Designing a minibinder against an AlwI family restriction endonuclease

The target was an AlwI family type II restriction endonuclease from Clostridium.

Target sequence: MINILNYYDKILDRNHINPSSYFEWNTYRAFNALGGFIKITPNFKIDNDGKPAGDAKPGVADIVINYDKIDLILECSLRSGISQVDYEGNSVYRHSVDLKKSSKKMCLTLFISPTIHDELYEYYADHSNVTIIPLTLSQFKKLIVSVKNKDIEEYLLTIKKNLSYDNFESYDNWKLTIDNYINDL

Starting binder sequence: HLSPAEKAAKHNKRRGRYYINYMQEEHPDLTAEELYALIRREGNTKKPHIAQITLEDVEFVLQ

Predicted structure:
């Protein structure tokens, strides 16, 4: 696991040839190593050597993971600033709605990026008919380290339940709620 | 330009819809009216975001 999480630094290096596809692939590797799923489906393209060869098609989520009790979407982006809101806000929302329509399980989406624009937090908070959790790469790494030898499915269900049942005393906005939950791990 | 009361109302509406979404996914075969009746019967009405849930909110989440 530590080598997988450290590889993100190499992807973010200015000399990386294909950072977007490798970001999706490395996130896939992290969850594949965690295990506990029934099925994991990478929708990004893979070459004959097993290396990432292209981003997911525009109509599909990057990675879909089927657990016993939850269906999970992973959306990975290297976009920053307002273009992140413009390009990722509605598309991630639509993918999450499509999963909810087809799933009989609890549904959750993680949006993972090195930085998260504040308006994206507001956008996903406003689209509360689905559960989309924005995580910075730093927050995502903390999450993975914290659940390394635990059941990732039960952890994700706990986050979703807490967000839904208002188990936090202060509930001012998404960003603060997510930061507080991760810092309590 | 929202007042503190308007911000609180917006926050409670968001939290209510997250609660509806969770309840819908626990009971995926219920209609909007059945789910609303369940929420009214079993929801913690001490919490304003649950107490203020309307059938329209449930219909919005289920669309």
């Amino acid at each position: 696991m530590i080598n997988i999480l450290n590889y993100y630094d190499k992807i973010l290096d200015r000399n990386h040839i294909n950072p977007s596809s490798y970001f999706e692939w490395n996130t896939y590797r992290a969850f594949n190593a965690l295990g506990g799923f029934i099925k994991i489906t990478p929708n990004f393209k893979i070459d004959n050597d097993g290396k990432p060869a292209g981003d997911a098609k525009p109509g599909v989520a990057d990675i879909v993971i089927n657990y016993d009790k939850i269906d999970l979407i992973l959306e990975c982006s290297l976009r920053s600033g307002i273009s992140q809101v413009d390009y990722e806000g509605n598309s991630v929302y639509r993918h999450s709605v499509d999963l909810k329509k087809s799933s009989k399980k609890m549904c959750l989406t993680l949006f993972i990026s090195p930085t998260i624009h504040d308006e994206l937090y507001e956008y996903y908070a406003d689209h509360s008919n689905v559960t989309i959790i924005p995580l910075t790469l730093s927050q995502f790494k903390k999450l993975i380290v914290s659940v390394k030898n635990k059941d990732i499915e039960e952890y994700l269900l706990t986050i979703k339940k807490n967000l839904s049942y208002d188990n936090f005393e202060s509930y001012d906005n998404w960003k603060l709620t997510i930061d507080n939950y991760i810092n309590d791990l | 330009h929202l007042s503190p009361a308007e911000k609180a109302a917006k926050h409670n509406k968001r939290r209510g819809r997250y609660y509806i979404n969770y309840m819908q996914e626990e009971h995926p075969d219920l209609t909007a009216e059945e789910l609303y009746a369940l929420i009214r019967r079993e929801g913690n009405t001490k919490k304003p975001h649950i107490a203020q849930i309307t059938l329209e909110d449930v219909e919005f989440v289920l669309q």

All structures and outcomes described here were predicted by computation, and none was measured in an experiment.

Round 1. R15G/R17L was predicted to bind better than the starting design and became the best design so far. In the binder's first helix, R15 had formed a salt bridge with target D166 and rested against Y171, whereas G15 only grazed target F168. Binder R17 had hardly reached target S128, but L17 settled against both S128 and N129. The binder shifted, its H11 and R14 gaining hydrogen bonds to target D172 and the Y171 backbone, respectively, while its N21 lost one to target T131. Removing bulk may have let the helix sit more favorably, although neither substitution was tested alone.

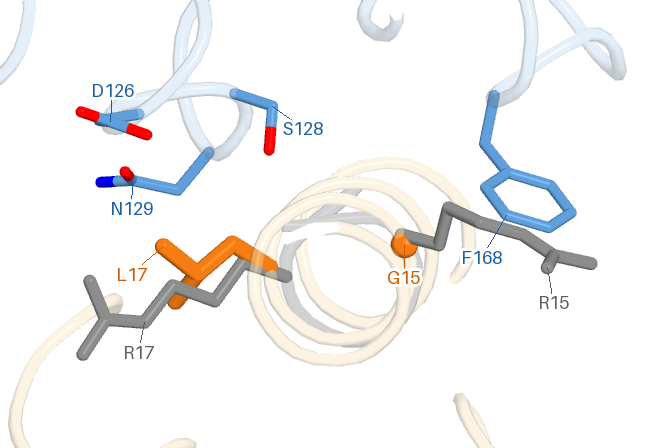
R15G/R17L near target D126, S128, N129 and F168, with old side chains in gray, new ones in orange and target residues in blue. The close-ups each come from a single predicted structure, whose polar contacts are dashed; the text goes by what most predictions agree on, which may be fewer bonds.

Round 2. H11K/Y18M was expected to give a far weaker binder, with no reliable placement on the target, and was dropped. In the first helix, binder H11 had hydrogen-bonded to target D172, while binder Y18 had lain against target Y165 and Y171 and bonded to the backbone of S164 and D166. Methionine lacks tyrosine's hydroxyl, but the contacts did not establish what caused the loss.

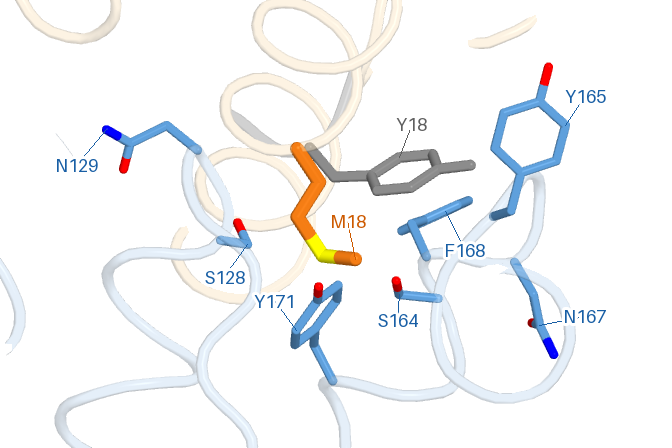
Y18M beside target S164, Y165, F168 and Y171.

Round 3. R14H/L17H/E25M was predicted to bind far worse, and its position on the target was uncertain. Binder R14 had made salt bridges with target E122 and D126, and binder E25, further along the same helix, had paired with target K160. A short, mostly neutral histidine and an uncharged methionine would probably not sustain these pairings. L17H also put a polar ring where leucine had met target S128 and N129.

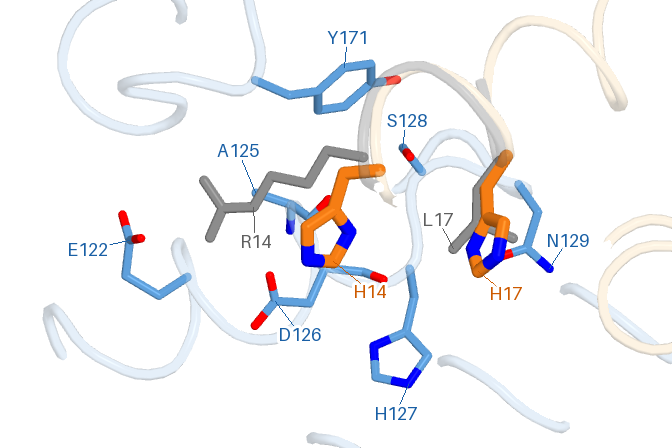
R14H/L17H with target E122, D126, S128 and N129.

Round 4. With H11I/L17R/N21K, the design was expected to be a much weaker binder, and no dependable complex emerged. Isoleucine could not reproduce the hydrogen bond from binder H11 to target D172, and L17R undid part of round 1. Binder N21, also in the first helix, had hydrogen-bonded to target K100, so lysine there may have brought like charges together.

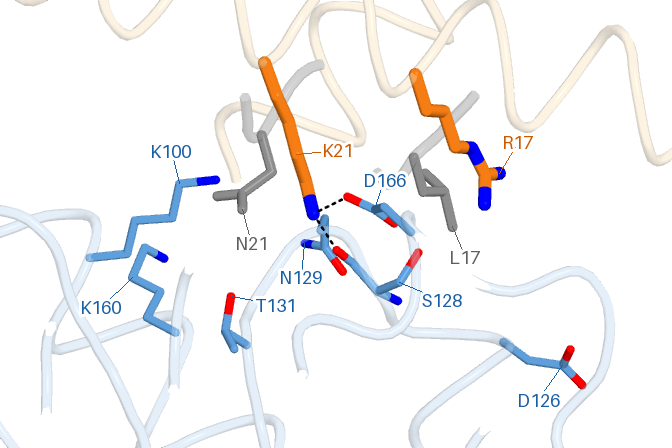
L17R/N21K near target K100, S128, N129 and T131.

Round 5. Y22R/E25L/P28A was predicted to bind much worse and could not be placed with confidence. Binder Y22 had leaned on target Y165, and P28, in the loop after the binder's first helix, on target K104. Leucine might have preserved binder E25's contact with target M106, but not its salt bridge with K160. Any of these changes could have mattered, and the round 1 design remained the best design so far.

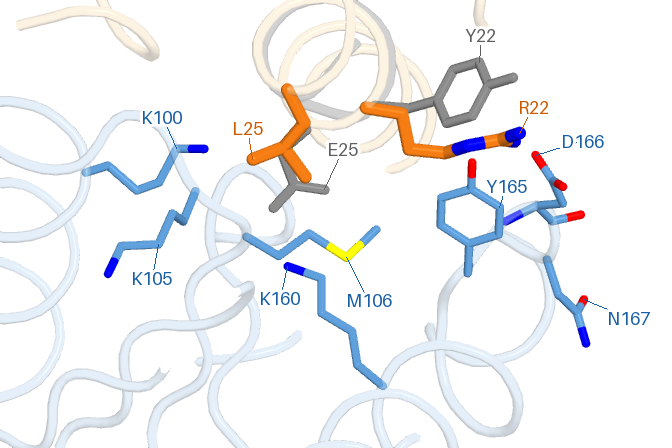
Y22R/E25L beside target M106, K160 and Y165.

Round 6. Y18M/Y22F/Y36F was expected to make a stronger binder, and all three substitutions were carried forward. Binder M18 gave up tyrosine's hydrogen bonds to the target backbone and nestled against target S164, F168 and Y171, where a flexible nonpolar chain plausibly fitted the aromatic rings. Binder F22 kept the contact with target Y165 without a hydroxyl, and binder N21 regained its bond to target T131. Position 36, in the binder's second helix, had no lasting contact before or after. Since Y18M had also appeared in round 2, its companion substitutions evidently mattered.

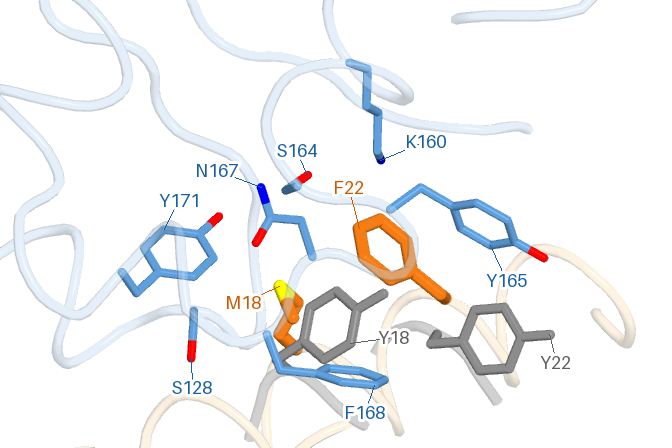
Y18M/Y22F among target S164, Y165, F168 and Y171.

Round 7. R14I/Y19F/P28K was predicted to bind far worse than the round 6 design. Binder I14 still touched target A125 and Y171 but lost arginine's salt bridges with E122 and D126, and binder H11 lost its hydrogen bond to target D172. New contacts did appear: binder F19 met target Y165, binder K28 bonded to the backbone of target S103 and K105, and binder K10 paired with target D126. These gains apparently could not replace the network around arginine.

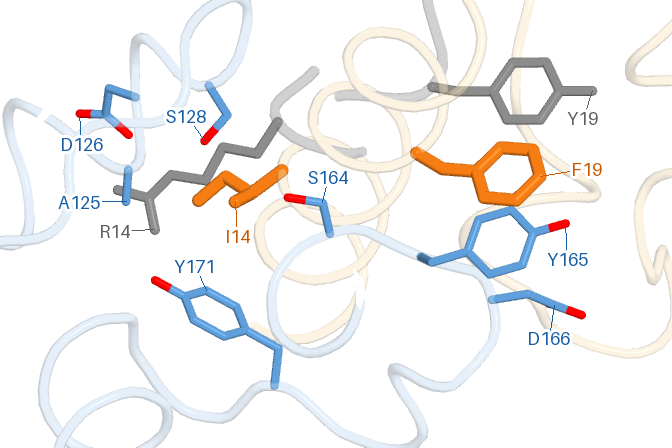
R14I/Y19F with target A125, D126, Y165 and Y171.

Round 8. K10H/R14E/N21P was expected to yield a far weaker binder and gave no trustworthy bound structure. Binder K10 had only brushed target E122 and D126, but R14E reversed the charge that paired with those acids, probably causing repulsion. N21P removed the amide that bonded to target K100 and T131, and proline may also have distorted the first helix.

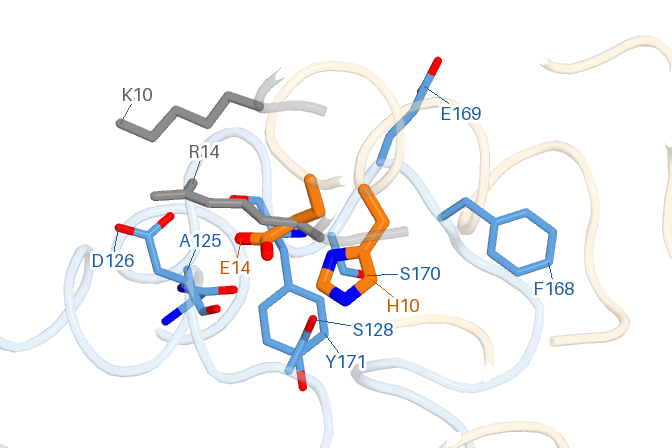
K10H/R14E near target A125, D126, S128 and Y171.

Round 9. The Y19F/N21K/H49W variant was predicted to bind much worse, with its orientation unresolved. Binder Y19 had made no consistent contact, while H49, in the binder's third helix, had rested on target F168. Tryptophan may have crowded that spot, and lysine at binder position 21 again risked repelling target K100.

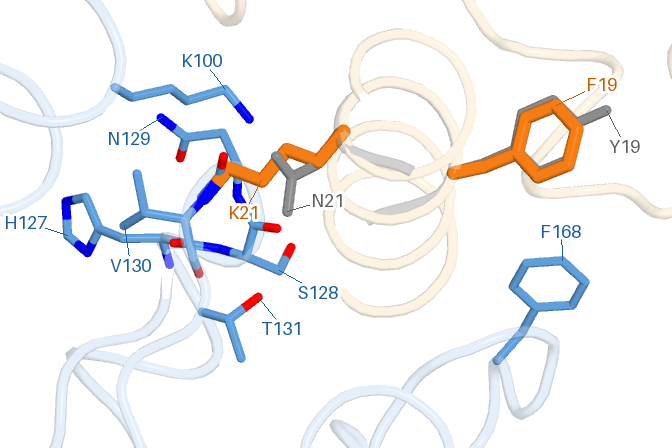
Y19F/N21K with target K100, N129, T131 and F168.

Round 10. K10Y/H11R/M18L was expected to produce a much weaker binder, and no reliable new contacts could be assigned. Binder H11 had lain against target F168, E169 and D172, and binder M18 against target S164, F168 and Y171. Branched leucine may have fitted less easily than methionine. Arginine would seem to suit the acids near position 11, so charge at that position did not explain the result.

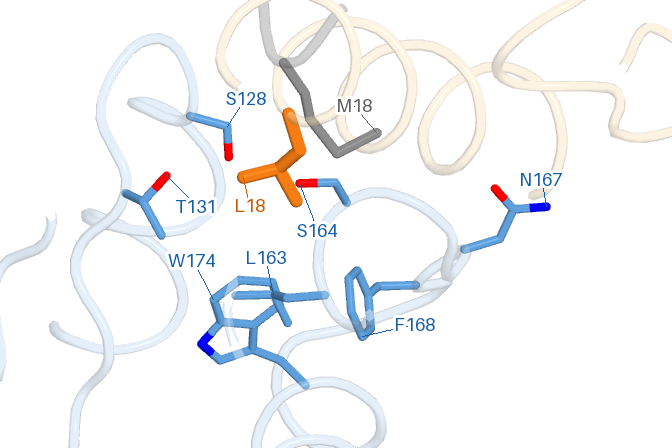
M18L beside target S128, S164, F168 and W174.

Round 11. N21F/E26D/H49N was predicted to bind far worse and found no convincing position on the target. Binder E26 had lacked a steady partner, so the other substitutions were likelier causes. Phenylalanine could not supply binder N21's hydrogen bonds to target K100 and T131, and H49N removed the ring that had touched target F168.

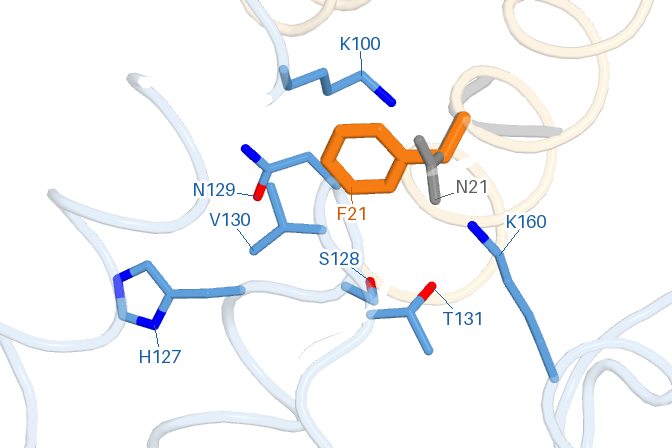
N21F near target K100, N129 and T131.

Round 12. With E25S/F60K/Q63N, a far weaker binder was expected, and the complex was poorly defined. Near the binder's C terminus, F60 had only skimmed target Y93 and N129, and binder Q63 had scarcely reached target K101. Binder E25, by contrast, had touched target M106, bonded to the C107 backbone and paired with K160. Serine, short and uncharged, probably could not do the same.

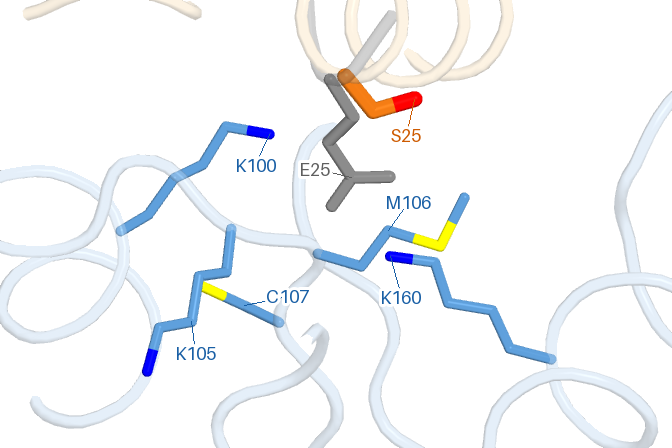
E25S with target M106, C107 and K160.

Round 13. N21Y/H49K was predicted to bind much worse, leaving the binder's placement in doubt. Tyrosine can form hydrogen bonds, but it may have been too large for asparagine's place among target K100, N129 and T131. H49K simultaneously replaced the ring next to target F168, so the effects could not be separated.

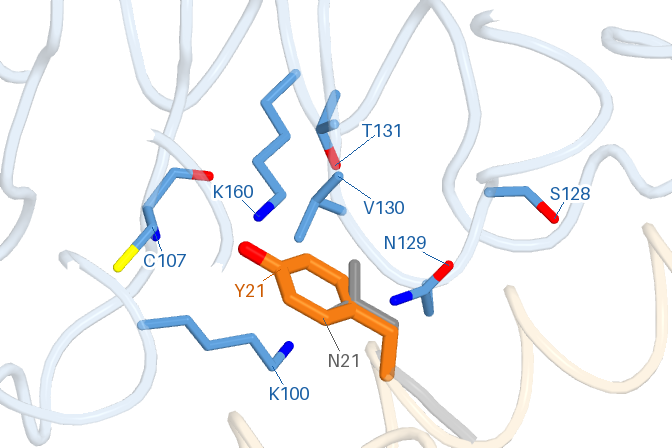
N21Y beside target K100, N129 and T131.

Round 14. R14G/M18Y was expected to give a much weaker binder. Binder G14 made only glancing contacts, and the salt bridges from that position to target E122 and D126 disappeared. The restored binder Y18 lay against target S164, Y165 and D166. The binder moved, its H11 leaving target D172 and its F22 leaving target Y165. As in round 7, binder K10 paired with target D126, which suggested that this nearby lysine could not stand in for R14.

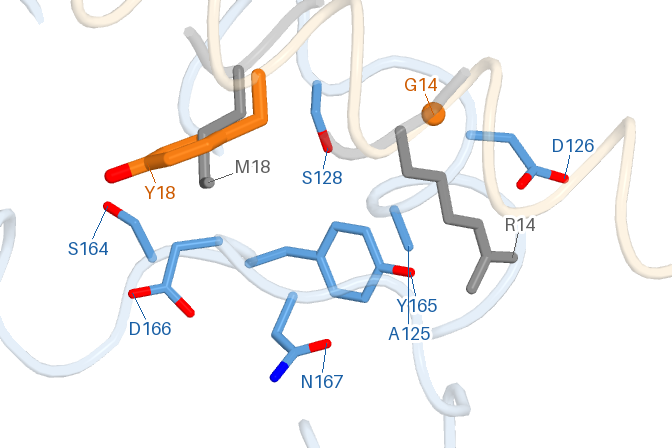
R14G/M18Y among target A125, D126, S164, Y165 and D166.

Round 15. L17F/N21I/F22L was predicted to bind far worse, and no credible arrangement was found. The substitutions enlarged the side chain facing target S128 and N129, removed the amide bonded to target K100 and T131, and took away the ring against target Y165. A more hydrophobic helix face may have been a poor match for this partly polar surface.

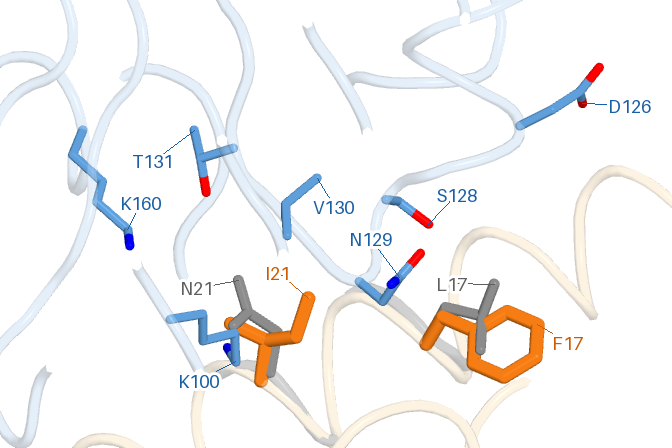
L17F/N21I near target K100, S128, N129 and T131.

Round 16. The N21R/E26S variant was expected to be a far weaker binder and could not be positioned reliably. Because binder E26 had held no persistent contact, N21R was the likelier cause. A long, positive arginine beside target K100 would plausibly be unfavorable in both size and charge. The round 6 design was still the best design so far.

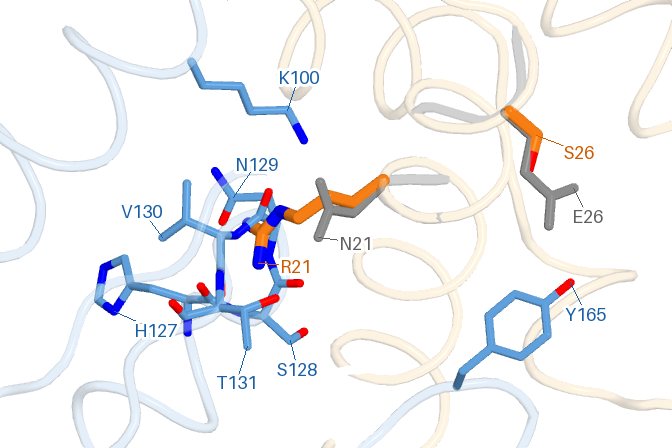
N21R/E26S with target K100, N129, T131 and Y165.

Round 17. A8T/H11K/V61A was predicted to bind better and was kept. Binder K11 retained histidine's contacts with target F168, E169 and D172 and now formed salt bridges with E169 and D172, a natural match of charges. In the binder's fourth helix, A61 stayed against target N129 and added a hydrogen bond to it through its own backbone. Binder position 8 made no stable contact either way, while binder M18 and N21 both came to rest on target Y165. No single substitution could be credited. K11 and M18 had also occurred together in round 2, so their value seemed to depend on the surrounding sequence, in a way the contacts did not explain.

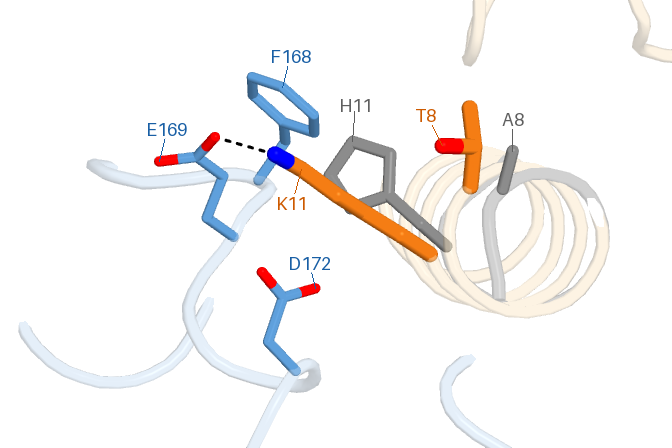
A8T/H11K with target F168, E169 and D172.

The round 17 design was the best overall and was predicted to bind far better than the start. It carried A8T/H11K/R15G/R17L/Y18M/Y22F/Y36F/V61A.

Final binder sequence: HLSPAEKTAKKNKRGGLMYINFMQEEHPDLTAEELFALIRREGNTKKPHIAQITLEDVEFALQ

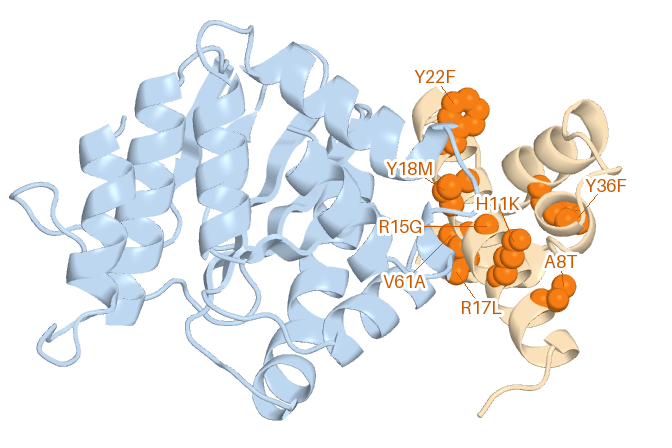
The whole final complex, with the target in pale blue, the binder in pale orange and side chains that differ from the start as orange spheres.

Against this target, the predictions favored a binder whose first helix carried most of the interface, with complementary charges on either side of a nonpolar middle. On one side, binder R14 paired with target E122 and D126, and binder K11, in the final sequence, with target E169 and D172. On the other, binder E25 paired with target K160, and the small amide of binder N21 bonded to target K100, T131 and Y165. Between them, the favored combination was glycine at 15, leucine at 17 against target S128 and N129, flexible methionine at 18 against target Y165, F168 and Y171, and an aromatic ring at 22 against target Y165. Binder H49 and A61 added support at target F168 and N129, respectively.

The predictions disfavored every variant that replaced binder R14, N21, E25 or H49, or removed the ring at 22. Those substitutions always came with others, so individual blame remained an inference. The clearest things to avoid were losing arginine at 14, losing the negative charge at 25, and putting a bulky, nonpolar or positive side chain at 21.